Nanobody design against a BNR repeat-like domain protein

The target was a BNR repeat-like domain protein from Rickettsia argasii, possibly a single domain of it.

Target sequence: MSSNPQIFQKGYRGFIQPTLVTGDSQNKIIMLVRPRKTDPLIPTYIHRSMSLDKGIHWNNLEPINLLNPDSAIDAINLSSNTLLLAYNRVINHLKSRNILSLAISYDEGLNYYPIIIKNSIYPEGDIEYSNILSEEYSYPAIIMNPDNNEIHVIYTFNRINLKHKVFQLLPK

Starting nanobody: QVQLVESGGGLVQPGGRLRLSCAASGFTTDNYNIQWYRQSPGTERELVAAIYIGINLVDYGDSVKGRFTISRDNAKTTVYLEMNSLKPEDTATYYCSADFDDVDYWGRGTQVTVSS

In silico complex, binder last:
């Protein structure tokens, strides 16, 4: 393990806007980061690092199985090993911020399963409006309210408005 | 093979209630979603409610929040849509839908008519 993650990634200009979640032990912290503005023709991915000592040392950044269109992300724990990630979903390798979605990991952010919401995170929810590629849904912030098991996502719509979506987490 | 069978539609007066059922089978993992959509003649299909099975997360369309509840049974073989405080504008064909392994599955639909 090294004190600074080092990574060689063709087409990347660094990583920014991290989000932190906890791992399955008291000292374990997971970091997820987006790539900084990249070549639009090269697929780029969200990256993950981990610390076993409360952030004193970090392993190298490694890609996860989610493409990223050079856009901000945010993540929360649902449990010690289960993460919920808010991110821009990439369709057909187009680097656009026109889809804001959720993905879940059951293994501390190593593997992700997109939650296919059928554009329900969009404020309009109309499938025909999902073809409007100029709209931007970006800069999510996500929290879980433990008192009522609500998940709140706030995001920027077209860089002008703030929008708020609430999901209910049901008991098992 | 994934199968979705809706039931429970019918005619009801305004302010009434109905419960729709979607018998859902053929999923090999919990990594799928079940949604209710509705469509009236001449309109676009509209998301009513969704349940994300692997995470037990639910979502509702704005027009039904507070009036409709999506749930599933203890055996996890049936997804329900409890519809309360029904309005004439809730009149539609209601479809159960699933998204599993990048394939969209659709039931045949069940009619709900809210009329005095």
């Amino acid at each position: 393990m090294s004190s600074n993650p080092q990574i060689f990634q063709k087409g990347y200009r660094g990583f920014i806007q991290p989000t932190l979640v906890t791992g399955d032990s008291q000292n374990k912290i997971i970091m997820l980061v987006r790539p900084r503005k990249t070549d639009p023709l090269i697929p780029t991915y969200i990256h993950r690092s981990m610390s076993l000592d409360k952030g004193i040392h970090w392993n190298n950044l490694e890609p996860i199985n989610l493409l990223n269109p050079d856009s901000a992300i945010d993540a929360i724990n649902l449990s010690s090993n289960t993460l919920l990630l808010a991110y821009n979903r990439v369709i057909n390798h187009l680097k656009s911020r026109n889809i804001l979605s959720l993905a879940i990991s059951y293994d501390e952010g190593l593997n992700y399963y997109p939650i296919i919401i059928k554009n329900s995170i969009y404020p309009e929810g109309d499938i025909e409006y999902s073809n409007i590629l100029s709209e931007e849904y970006s800069y999510p912030a996500i929290i879980m309210n433990p008192d009522n098991n609500e998940i709140h996502v706030i995001y920027t719509f077209n860089r002008i408005n703030l929008k708020h979506k609430v999901f209910q987490l049901l008991p098992k | 093979q994934v199968q979705l069978v809706e039931s429970g539609g019918g005619l009801v007066q305004p302010g009434g209630r109905l419960r729709l059922s979607c018998a859902a089978s053929g999923f090999t993992t919990d990594n799928y979603n079940i949604q209710w959509y509705r469509q009236s003649p001449g309109t676009e299909r509209e998301l009513v409610a969704a349940i994300y099975i692997g995470i037990n997360l639910v979502d509702y369309g704005d027009s039904v929040k507070g009036r409709f509840t999506i749930s599933r049974d203890n055996a996890k073989t049936t997804v329900y849509l409890e519809m309360n405080s029904l309005k004439p504008e809730d009149t539609a064909t209601y479809y159960c839908s699933a998204d599993f392994d990048d394939v969209d599955y659709w039931g045949r639909g069940t009619q709900v008519t809210v009329s005095s």

The site was a largely hydrophobic patch of strands and loops, including target residues I104, Y106, Y113 to K118, and K165 to L170. Numbering runs sequentially along each chain, without an antibody scheme. None of these nanobodies was made or assayed, so all structures and binding effects are predictions. Each mutant was built on and compared with the template, the best design up to that point.

1. The nanobody changed from I to N at position 55, V to L at 58 and D to L at 99, and computed binding went down sharply. In CDR2, I55 had rested on target I104 and I115, and V58 had made backbone hydrogen bonds with target Q168. In CDR3, D99 had formed a salt bridge with target K118. The mutant could not be placed reliably, so its contacts were unknown.

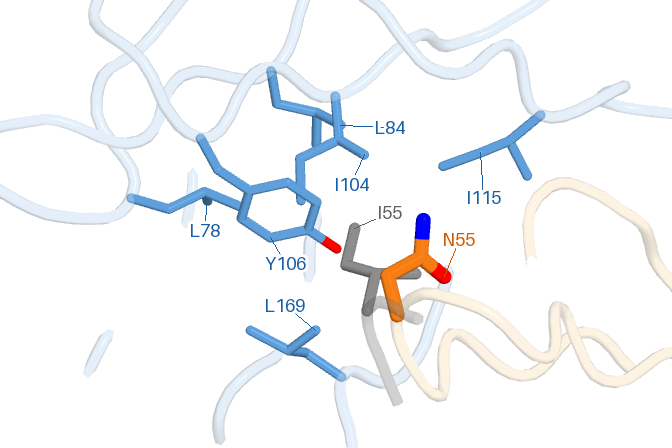
I to N at 55 near target I104 and I115, with the old side chain gray, the new one orange and target residues blue, as in all close-ups. The close-ups each come from a single predicted structure, whose polar contacts are dashed; the text goes by what most predictions agree on, which may be fewer bonds.

2. With Y to N at position 52, V to T at 58 and D to E at 104, computed binding went down. Nanobody Y52 had covered target I115, I116 and I117, V58 had touched target Q168 and L170, and D104 had paired with target K118. The pose was uncertain, though more polar residues at 52 and 58 may have suited their greasy partners poorly.

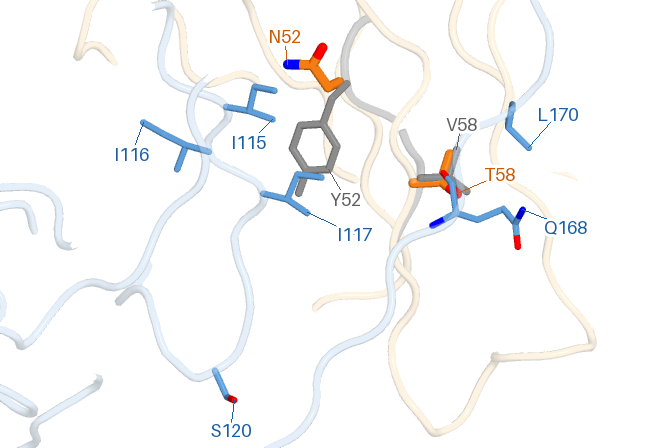
Y to N at 52 and V to T at 58, with target I115, I116, I117, Q168 and L170.

3. Combining I to F at position 55, N to R at 56, L to F at 57 and D to I at 104 sent computed binding far down. Nanobody N56 had bonded backbone to backbone with target L170, and L57 had lain against target F167 and L169. Three bulkier residues in a row may have crowded this stretch, but no dependable pose emerged.

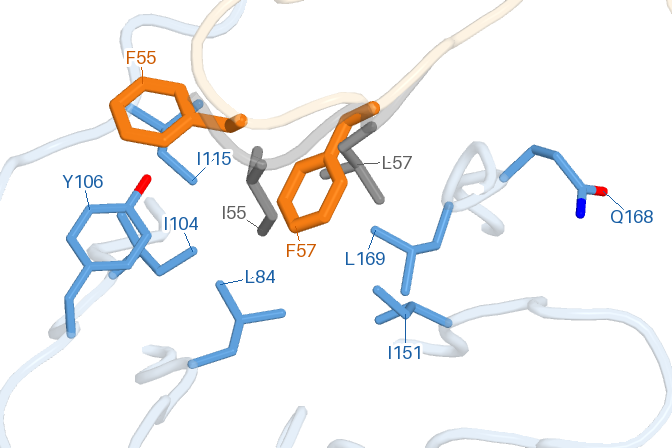
I to F at 55 and L to F at 57, with target I104, I115 and L169.

4. D to T at position 104 made computed binding go up, and this mutant became the template. The salt bridge to target K118 gave way to a glancing contact. That loss does not explain the gain, but the charge pair was evidently dispensable.

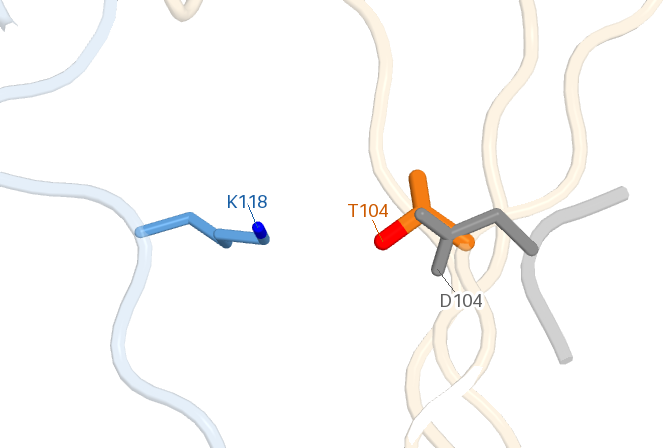
D to T at 104 beside target K118.

5. After Q to L at position 35, Y to I at 52 and G to A at 54, computed binding went a long way down. Nanobody Q35 had only grazed target K118. Y52 had touched target I115 and I117 and bonded to the K118 backbone, while the G54 backbone had bonded to target Y106. Without a trustworthy pose, the loss could not be traced.

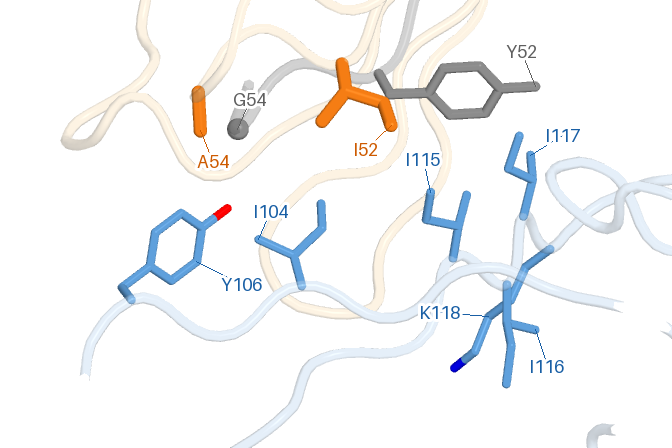
Y to I at 52 and G to A at 54, with target Y106, I115, I117 and K118.

6. For I to A at position 55, computed binding went up, giving a new template. The isoleucine had reached target I104, Y106 and I115, whereas alanine kept only I115. Nanobody N56 gained a hydrogen bond to the target L170 backbone, so the smaller residue may have let its neighbor settle more closely.

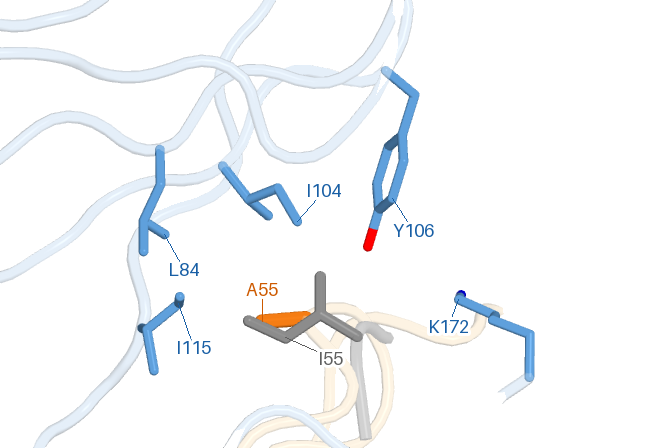
I to A at 55 near target I104, Y106 and I115.

7. Four mutations, N to T at position 33, Y to F at 52, N to D at 56 and D to G at 102, took computed binding up, and all were carried forward. Nanobody T33 kept the hydrogen bond to the target I116 backbone and added packing against that residue. F52, lacking the hydroxyl, lost the bond to target K118 and traded contacts with I117 and F167 for I104, keeping I115. D56 retained the backbone pairing with target L170 but lost its other hydrogen bonds, and position 102 had no lasting contact either way. Nanobody N31 also gained a bond to target Y106, and L57 reached target I115. Better nonpolar packing may have helped, but no mutation could be credited alone.

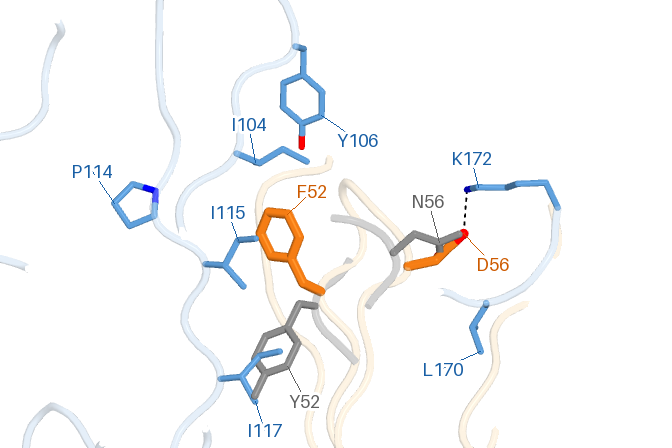
N to D at 56 and Y to F at 52, with target I104, I115 and L170.

8. Next came I to L at position 34, A to I at 55 and G to Y at 102; computed binding went up, and the mutant became the template. Nanobody A55 had by then only skimmed the target, while isoleucine nestled against target I104, Y106 and L169. Position 34 made no steady contact, and Y102 just brushed target R89. Since removing isoleucine had helped in mutant 6, either its value depended on its neighbors or the other mutations supplied the gain.

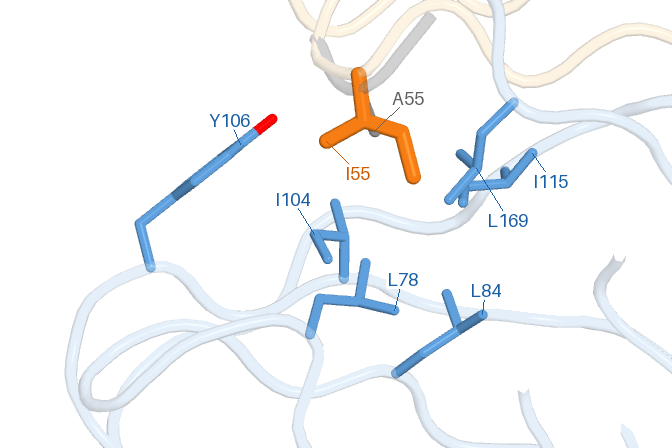
A to I at 55 among target I104, Y106 and L169.

9. The mutations I to V at position 55, D to I at 56, L to I at 57 and D to E at 59 drove computed binding steeply down. Nanobody V55 no longer reached target L169, and I57 exchanged target I115 for I151. I56 kept the backbone pairing with target L170, and E59 the salt bridge to target K165. The pose moved, and nanobody N31 and A50 lost packing on target Y106 and I117. Three consecutive beta-branched residues may have fitted the surface poorly.

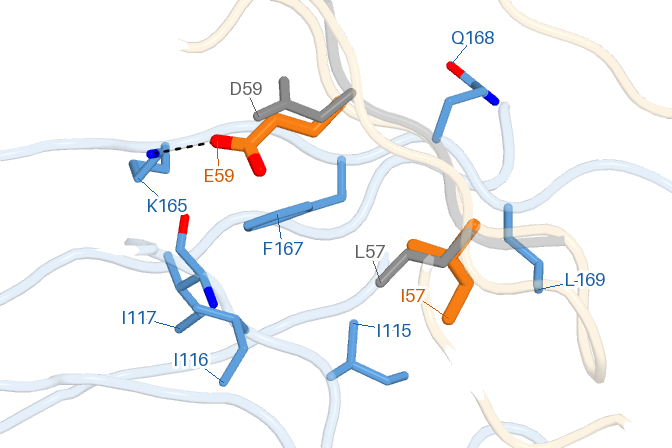
L to I at 57 and D to E at 59, with target I115, K165, F167 and L169.

10. G to D at position 54 brought computed binding down sharply. Glycine had scarcely met target Y106, whereas aspartate packed against it and formed a hydrogen bond. Nanobody N31, however, lost its own packing on that ring. A side chain here may have competed with N31 or strained a turn that suited glycine.

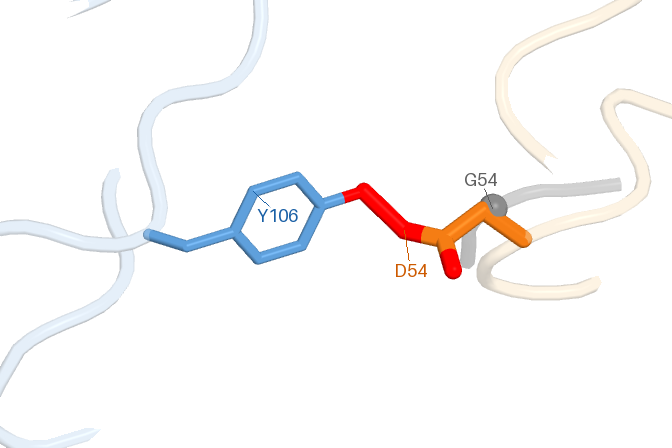
G to D at 54 beside target Y106.

11. With N to P at position 31, D to E at 56 and D to Y at 59, computed binding went far down. Nanobody N31 had bonded to target Y106 and touched Y113, D56 had paired with target L170, and D59 with target K165. Proline cannot donate a hydrogen bond and tyrosine cannot replace a negative charge, but the pose was too uncertain to confirm either cause.

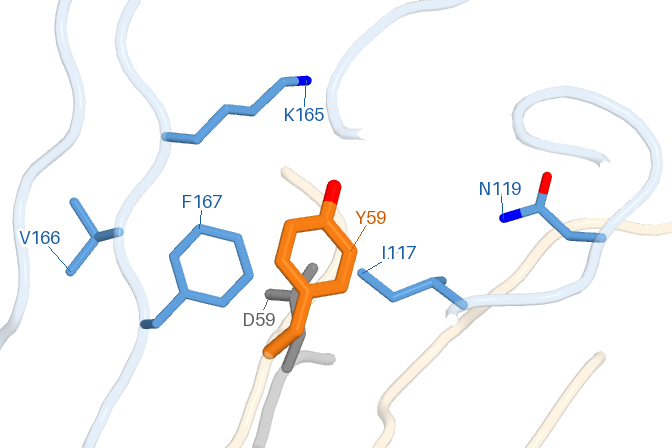
D to Y at 59 near target K165 and F167.

12. F to L at position 52 produced a large drop in computed binding. Phenylalanine had spanned target I104 and I115, while leucine touched I115 and I116. The nanobody shifted, and its A50, I55 and L57 each lost a hydrophobic contact, although L57 picked up target I151. Nonpolar character alone was apparently not enough at 52.

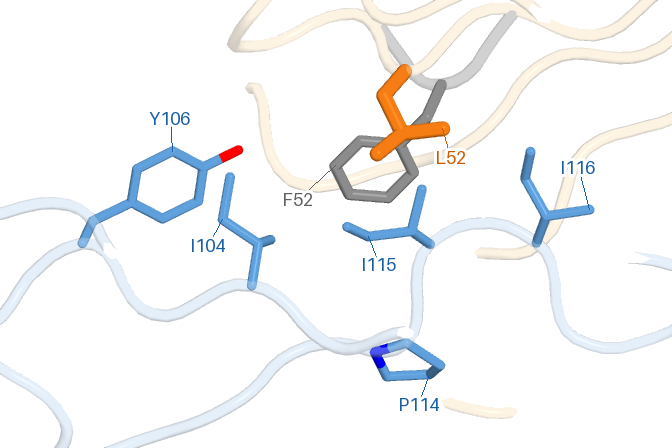
F to L at 52 near target I104, I115 and I116.

13. Following G to L at position 54, D to Y at 56 and V to F at 58, computed binding went down heavily. Backbone pairing with target Q168 and L170 survived, but nanobody L54 and Y56 now met target K172, and F58 lost packing against Q168. The pose changed and nanobody N31 left target Y106 and Y113, suggesting that the added bulk displaced CDR1.

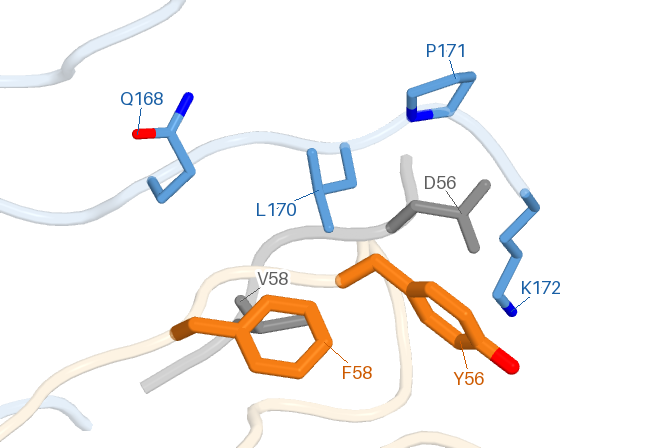
D to Y at 56 and V to F at 58, with target Q168, L170 and K172.

14. F to E at position 52 also sent computed binding far down. Glutamate still touched target I104 and I115, but put a charge against nonpolar side chains, which was probably costly. As the nanobody moved, its N31 and T33 lost their hydrogen bonds to target Y106 and I116.

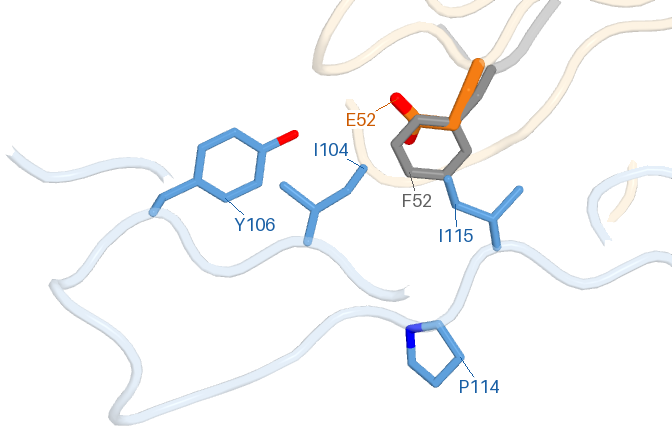
F to E at 52 against target I104 and I115.

15. Together, F to Y at position 52, D to Y at 56 and D to S at 59 pushed computed binding steeply down. The old residues had contacted target I104 and I115, L170, and K165 and F167, respectively, and the mutant gave no credible pose. Tyrosine at 52 had been tolerated in earlier templates, so bulk at 56 or the missing charge at 59 seemed likelier causes.

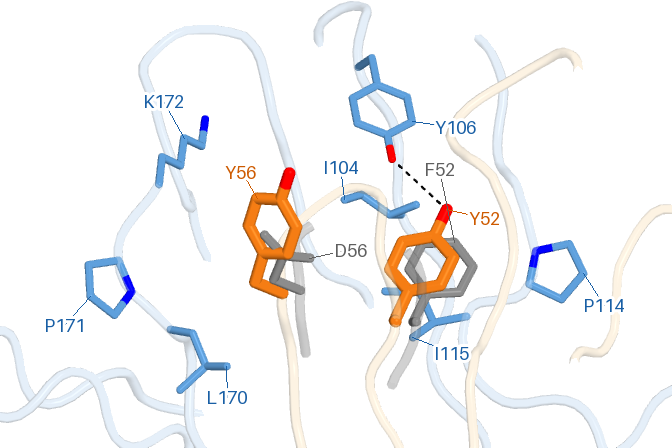
D to Y at 56 and F to Y at 52, with target I104, I115 and L170.

16. When L changed to I at position 57, D to G at 59 and D to E at 99, computed binding went down sharply. Nanobody I57 left target I115, F167 and L169 for L84 and I151. G59 lost the salt bridge to target K165 and hardly touched F167. E99 kept target I116 and added contact with K118, apparently too little to offset the CDR2 losses.

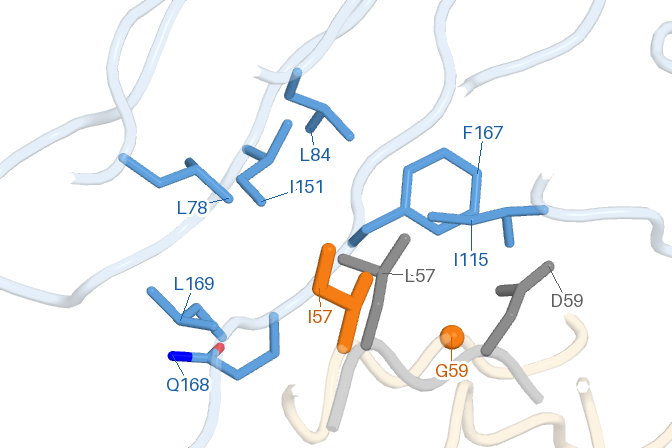
L to I at 57 and D to G at 59, with target L84, I115, I151, F167 and L169.

Mutant 8 was the best overall, with computed binding far above the start and a confidently predicted interface. It differed from the start by T33, L34, F52, D56, Y102 and T104.

Final nanobody: QVQLVESGGGLVQPGGRLRLSCAASGFTTDNYTLQWYRQSPGTERELVAAIFIGIDLVDYGDSVKGRFTISRDNAKTTVYLEMNSLKPEDTATYYCSADFDYVTYWGRGTQVTVSS

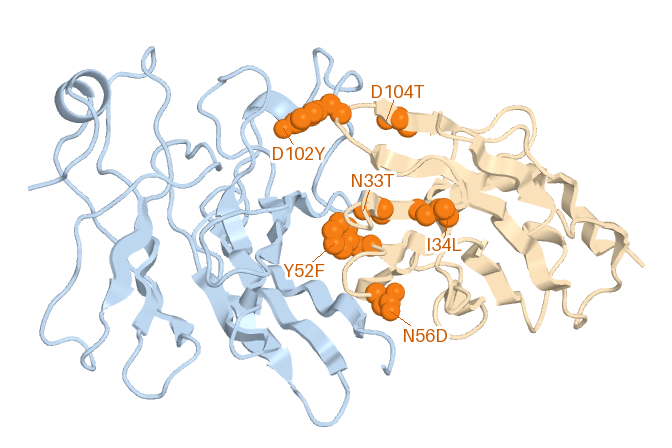
The final complex, with the target pale blue, the nanobody pale orange and side chains that differ from the start as orange spheres.

The predictions favored an interface carried by CDR2. Its backbone at 56 and 58 paired with target L170 and Q168, while F52, I55 and L57 covered the hydrophobic patch of target I104, I115, F167 and L169. The clearest preferences were an aromatic ring over leucine or glutamate at 52, and glycine over aspartate at 54. Position 55 accepted alanine or isoleucine, depending on the template.

The best design also used nanobody D59 to pair with target K165, and small polar residues at 31 and 33 to bond with target Y106 and the I116 backbone, though these were never varied alone. Threonine was favored over aspartate at nanobody position 104, despite the lost salt bridge. The predictions argued against a charge at 52 or 54 and, less firmly because the mutations came in groups, against bulky residues at 56 and 58 or replacing L57 or D59.